Nanobody substitutions against Deinococcus ApaG

The target was protein ApaG from Deinococcus: MVRSMSVIVQVTPEFRPDASRTGLYVFSYHIRLENLLPVRIQLMARHWVIEEAQGETTVVEGEGVIGLQPVIESGASFEYSSWVQVKRLPAFMRGHYLCLNAEHEPFQVNIPMFTLRLPGEVLN

The starting nanobody, numbered sequentially like the target: QVQLQESGGGLVQAGGSLRLSCAASGHTSSIYAMGWFRQAPGKEREFVGAILWKYGVTSYADSVKDRFTISRDNAKNTVYLEMNNLKPEDTAVYYCAAVDEVFGDLNSASVYDYWGQGTQVTVSS

All structures and changes in binding were predicted by computation, and none was checked by measurement.

1. Swapping in tryptophan for the binder's Tyr32 and tyrosine for its Lys54 was predicted to weaken binding greatly. Tyr32, in CDR1, had packed against target Ile66 and hydrogen-bonded to the Glu79 backbone, while Lys54, in CDR2, had formed a salt bridge with Glu79. The variant could not be placed reliably on the target. Added bulk or lost charge might have been responsible.

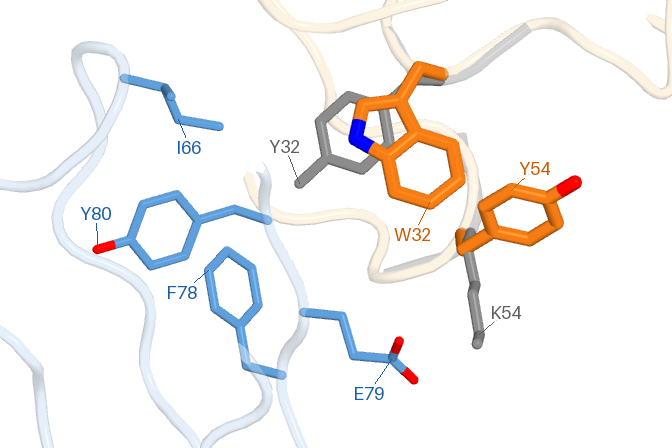
Tryptophan at 32 and tyrosine at 54, overlaid on the earlier pose near Ile66 and Glu79, with old side chains gray, new ones orange and target residues blue. Here and below, any dashes link polar atoms that lie close in one sampled model; the description keeps to bonds found in a majority of the models.

2. Where leucine replaced Val99 in the binder's CDR3, predicted affinity fell steeply. Valine had made no consistent target contact, and the variant's position was uncertain, so contacts did not explain the loss. Perhaps valine supported the loop's shape.

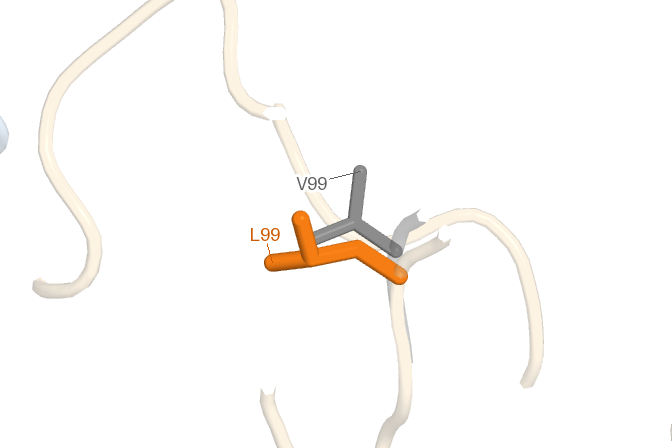
Leucine in place of Val99, with no target residue close enough to draw.

3. With threonine in place of binder Val57 and proline in place of Gly104, binding was computed to be far looser. Val57, in CDR2, had rested against target Leu68 and Pro70, and Gly104, in CDR3, had only grazed Ile66 and Trp83. No dependable complex emerged. Threonine may have been too polar for its patch, or proline too rigid for the loop.

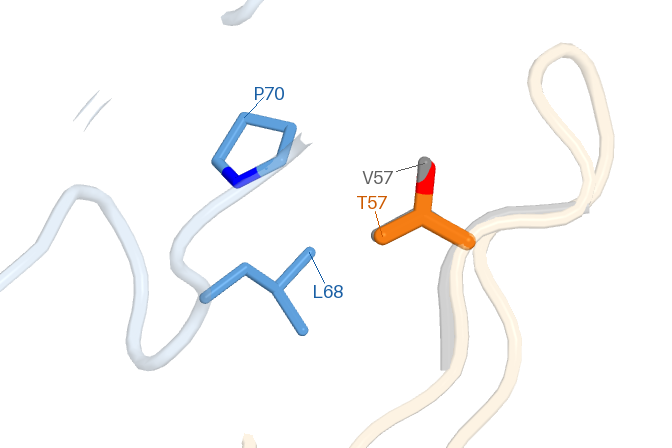
Threonine in place of Val57, overlaid on the earlier pose beside target Leu68 and Pro70.

4. Introducing histidine for binder Tyr32 and asparagine for Tyr55 gave a much weaker predicted binder. Both tyrosines had hydrogen-bonded to the target's Glu79 backbone, and Tyr55, in CDR2, had also lain against Phe78 and Glu79. The variant found no clear binding mode, possibly because smaller, polar side chains covered less surface.

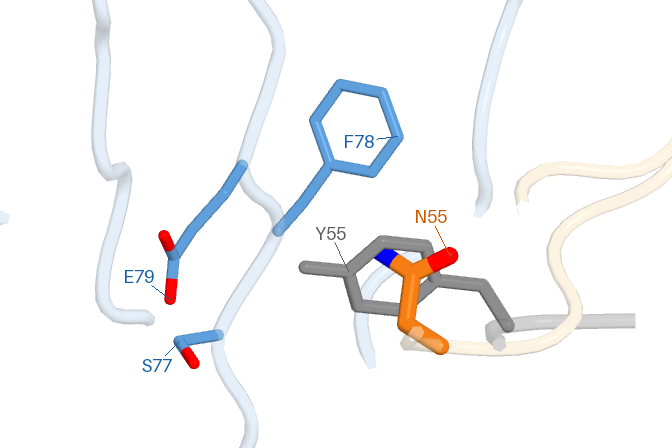
Asparagine in place of Tyr55, near target Ser77, Phe78 and Glu79.

5. When arginine replaced binder Tyr32 and valine replaced Tyr55, modelled affinity dropped sharply. The same two rings were removed, and placement was again unreliable. Valine is hydrophobic but short, so it may have failed to reach target Phe78, although arginine could equally have caused the loss. The starting nanobody remained the current lead.

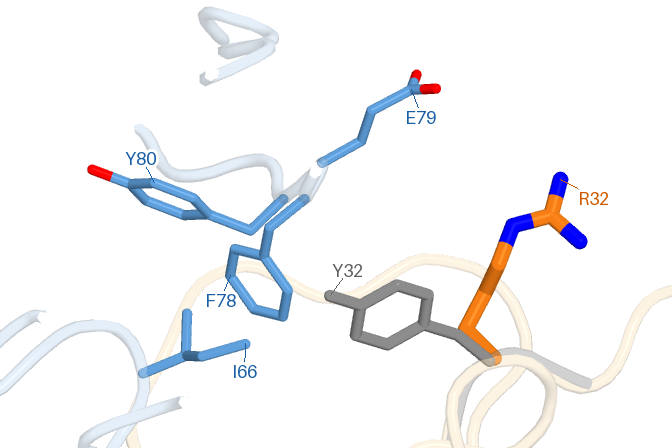
Arginine in place of Tyr32, overlaid on the earlier pose near target Ile66, Glu79 and Tyr80.

6. The variant with isoleucine in place of binder Val102 was predicted to bind more loosely than the current lead. This CDR3 valine had packed against target Ile66, and its replacement yielded no trustworthy structure of the complex. Isoleucine adds just one methylene group, which suggested a snug fit with little spare room.

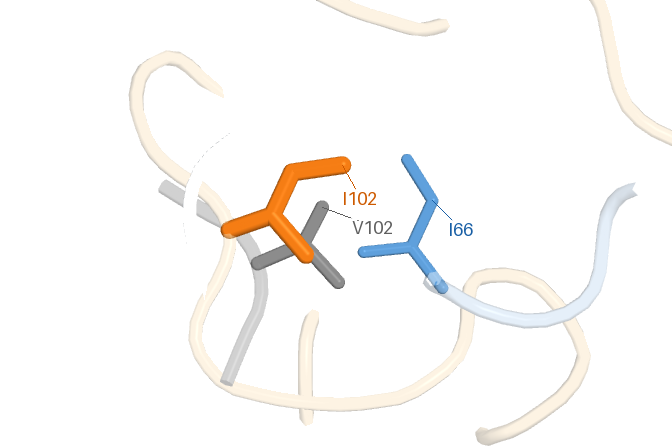
Isoleucine in place of Val102, beside target Ile66.

7. Swapping in valine for binder Tyr32 and asparagine for Ser59 strengthened predicted binding. Valine gave up the tyrosine's contacts with target Ile66 and Glu79 and made no lasting ones of its own. In CDR2, however, serine had only brushed Gly67 and Leu68, whereas the longer asparagine hydrogen-bonded to the Gly67 backbone. That bond plausibly outweighed the loss, though neither substitution was tested alone. This variant became the current lead.

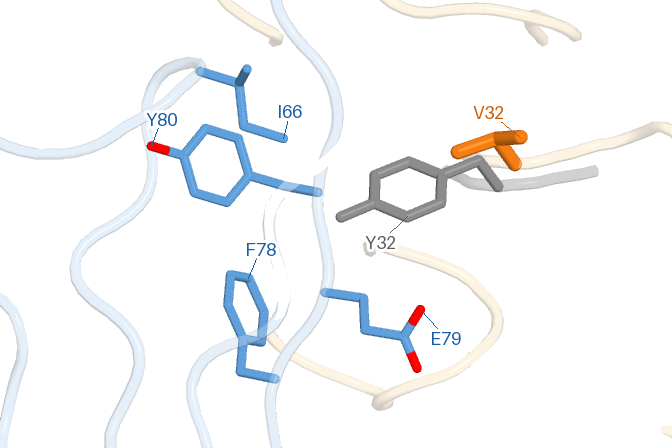
Valine in place of Tyr32, near target Ile66, Glu79 and Tyr80.

8. Where histidine replaced binder Lys54 and glutamine replaced Asp105, computed affinity fell a long way. Lysine had paired with target Glu79, and Asp105, in CDR3, had packed on Ile66 and Gly67 and hydrogen-bonded to the Gly67 backbone. The new contacts could not be established. Histidine, short and mostly uncharged, probably could not sustain the salt bridge, and glutamine may have overshot Gly67.

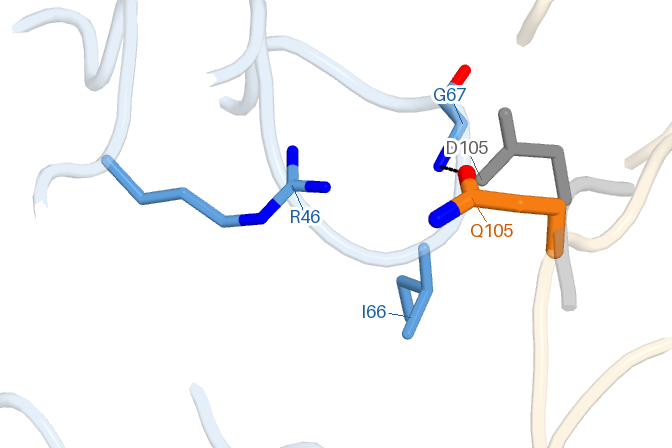
Glutamine in place of Asp105, near target Arg46, Ile66 and Gly67.

9. With isoleucine in place of binder Leu52 and phenylalanine in place of Leu106, binding was expected to be far looser. Leu52, in CDR2, had touched target Leu68 and Phe78. Leu106, in CDR3, had packed on Leu68 and made a backbone-to-backbone hydrogen bond with Ile66. No convincing complex formed. Both substitutions stayed hydrophobic, so shape was the likelier problem.

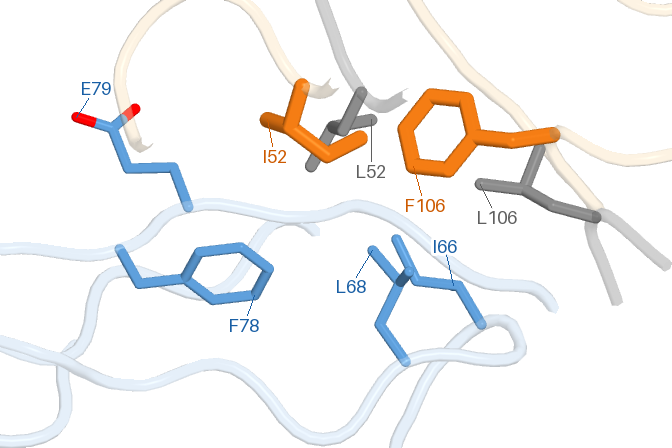
Isoleucine at 52 and phenylalanine at 106, near target Ile66, Leu68 and Phe78.

10. Introducing glutamine for binder Gly104 and threonine for Asp105 greatly weakened predicted binding. The original pair had lain beside target Ile66, with aspartate bonded to the Gly67 backbone, but the variant's placement was unresolved. Adding a side chain at 104 or a branch at 105 may have distorted CDR3.

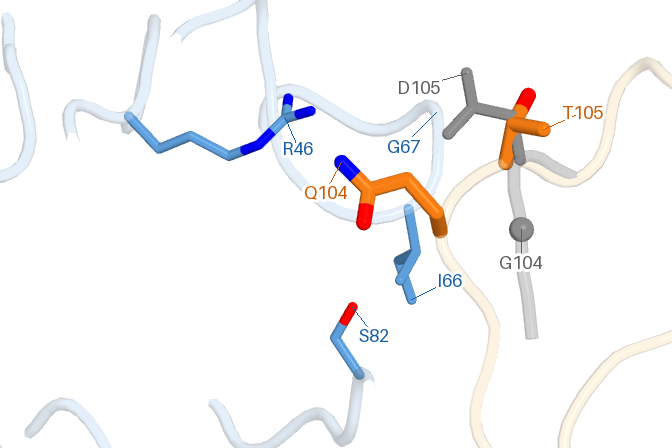
Glutamine at 104 and threonine at 105, overlaid on the earlier pose near target Arg46, Ile66, Gly67 and Ser82.

11. When phenylalanine replaced binder Tyr55, modelled affinity climbed. The ring still packed against target Phe78 and Glu79, while the hydrogen bond to the Glu79 backbone disappeared. This single substitution showed that the hydroxyl was dispensable in the model. Contacts alone did not explain the gain, but partly burying a hydroxyl may have cost more than its bond repaid. Phe55 joined the current lead.

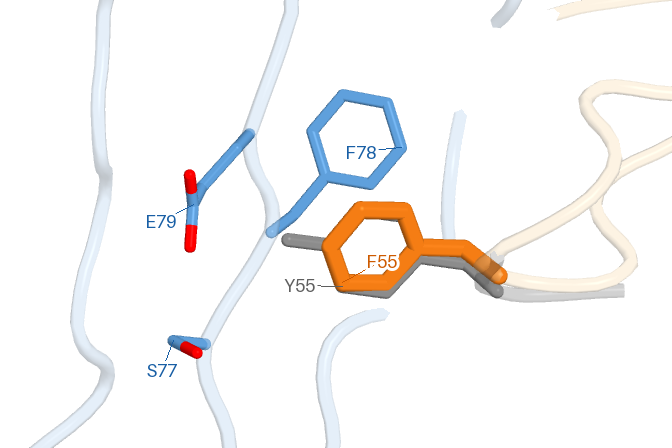
Phenylalanine in place of Tyr55, near target Ser77, Phe78 and Glu79.

12. The variant with tyrosine in place of binder Val32 and threonine in place of Leu52 was predicted to bind more tightly. The restored tyrosine regained target Ile66 and its hydrogen bond to the Glu79 backbone, and also packed on Tyr80. Threonine lost leucine's contact with Phe78 and only skimmed Leu68, while binder Phe55 gained a contact with Ser77. Tyrosine may have driven the gain, or the smaller threonine may have let neighbouring rings settle. Both were carried forward.

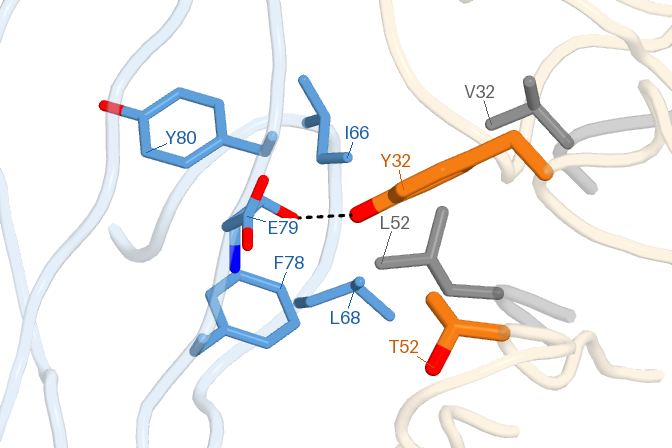
Tyrosine at 32 and threonine at 52, near target Ile66, Leu68, Phe78, Glu79 and Tyr80.

13. Swapping in threonine for binder Phe55 and tyrosine for Asn59 left a far weaker predicted binder. Phenylalanine had covered target Ser77, Phe78 and Glu79, and asparagine had bonded to the Gly67 backbone. The variant had no reliable fit. Threonine was probably too small to replace the ring, and tyrosine may have been too large beside Gly67.

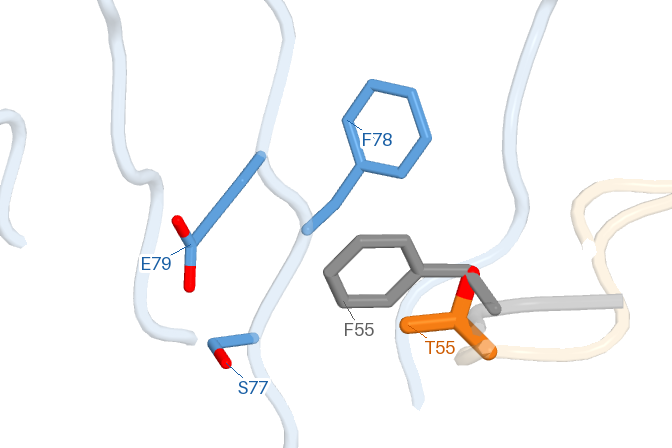
Threonine in place of Phe55, near target Ser77, Phe78 and Glu79.

14. Where aspartate replaced binder Tyr32 and lysine replaced Asn59, computed affinity plunged. The ring against target Ile66 and Tyr80 was removed along with the amide that bonded to Gly67, and no credible arrangement emerged. Since valine had been tolerated at 32, repulsion from Glu79 or the loss of Asn59 may have mattered beyond the missing ring.

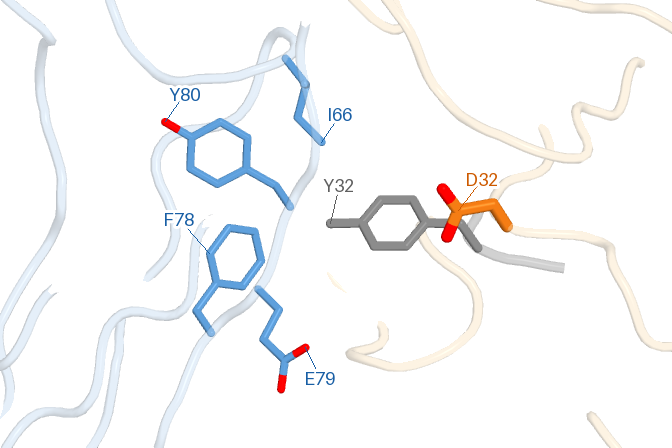
Aspartate in place of Tyr32, near target Ile66, Glu79 and Tyr80.

15. With tyrosine in place of binder Phe103 and glycine in place of Leu106, binding was modelled as much looser. These CDR3 residues had packed on target Trp83 and Leu68, respectively, and the variant's contacts were uncertain. Glycine could in principle keep the backbone bond to Ile66, but offers no side chain for packing. The added hydroxyl at 103 may also have fitted poorly.

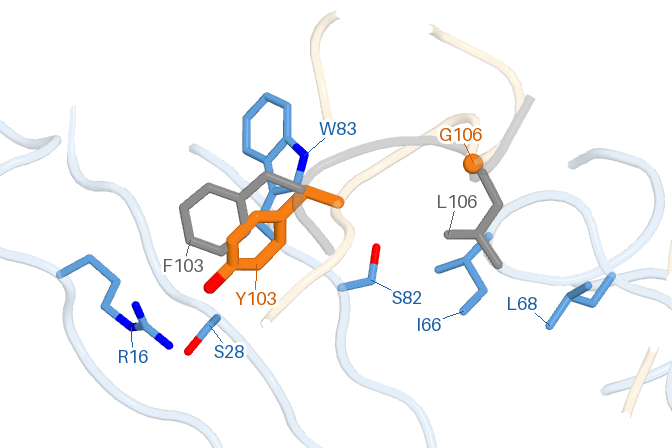
Tyrosine at 103 and glycine at 106, overlaid on the earlier pose near target Ile66, Leu68 and Trp83.

16. Introducing tryptophan for binder Glu101 and tyrosine for Gly104 weakened predicted binding severely. Glu101, in CDR3, had formed a salt bridge with target Arg16, which tryptophan cannot make. The complex could not be modelled with confidence. Two large rings may also have crowded the loop.

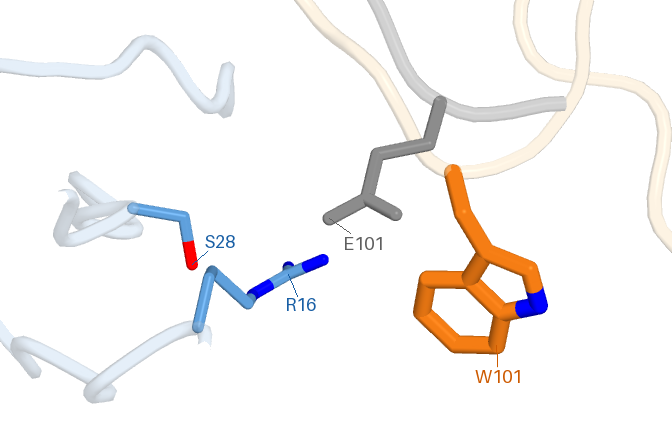
Tryptophan in place of Glu101, overlaid on the earlier pose near target Arg16 and Ser28.

17. When glutamate replaced binder Tyr32 and serine replaced Gly104, expected affinity fell sharply. Tyrosine had engaged target Ile66, Glu79 and Tyr80, while glycine had made only glancing contacts. No well-defined complex resulted. Glutamate may have been repelled by Glu79, or the loop may have needed glycine's backbone freedom.

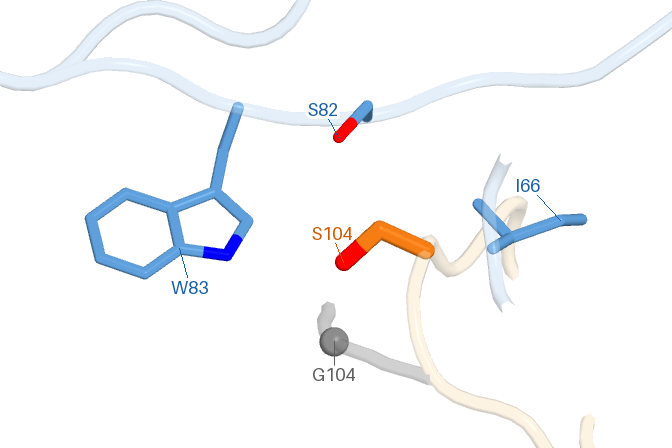
Serine in place of Gly104, overlaid on the earlier pose near target Ile66, Ser82 and Trp83.

The best design overall was variant 12, with threonine in place of Leu52, phenylalanine in place of Tyr55 and asparagine in place of Ser59. Its interface was modelled with confidence, and it was predicted to bind far better than the starting nanobody.

Its sequence was: QVQLQESGGGLVQAGGSLRLSCAASGHTSSIYAMGWFRQAPGKEREFVGAITWKFGVTNYADSVKDRFTISRDNAKNTVYLEMNNLKPEDTAVYYCAAVDEVFGDLNSASVYDYWGQGTQVTVSS

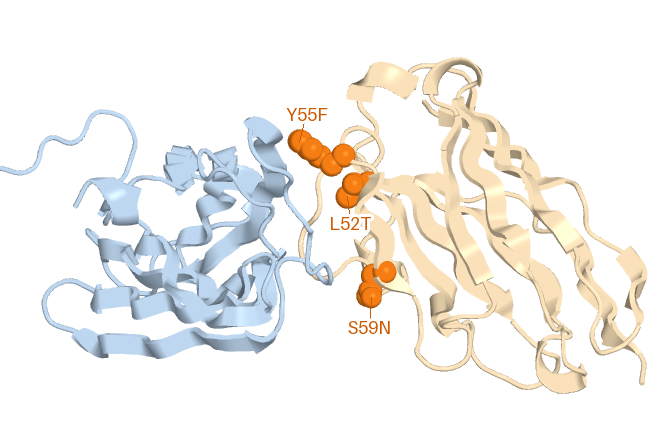
The final complex, with the target pale blue, the binder pale orange and side chains that differ from the start as orange spheres.

Against this target, the predictions favored closely fitted hydrophobic side chains: binder Tyr32 and Val102 on target Ile66, Val57 and Leu106 on Leu68, Phe55 on Phe78, and Phe103 on Trp83. A small threonine was accommodated at 52. They also favored hydrogen bonds to the target's backbone, from Tyr32 to Glu79, Asn59 to Gly67 and Leu106 to Ile66, with Asp105 lying against Ile66 and Gly67. Binder Lys54 and Glu101 supplied charges complementary to target Glu79 and Arg16.

The predictions disfavored lengthening binder Val99 or Val102, and preferred phenylalanine to tyrosine at 55. Less certainly, because these substitutions came in pairs, they argued against charge at 32, losing the ring at 55, replacing Gly104, Asp105 or Leu106, and breaking either salt bridge.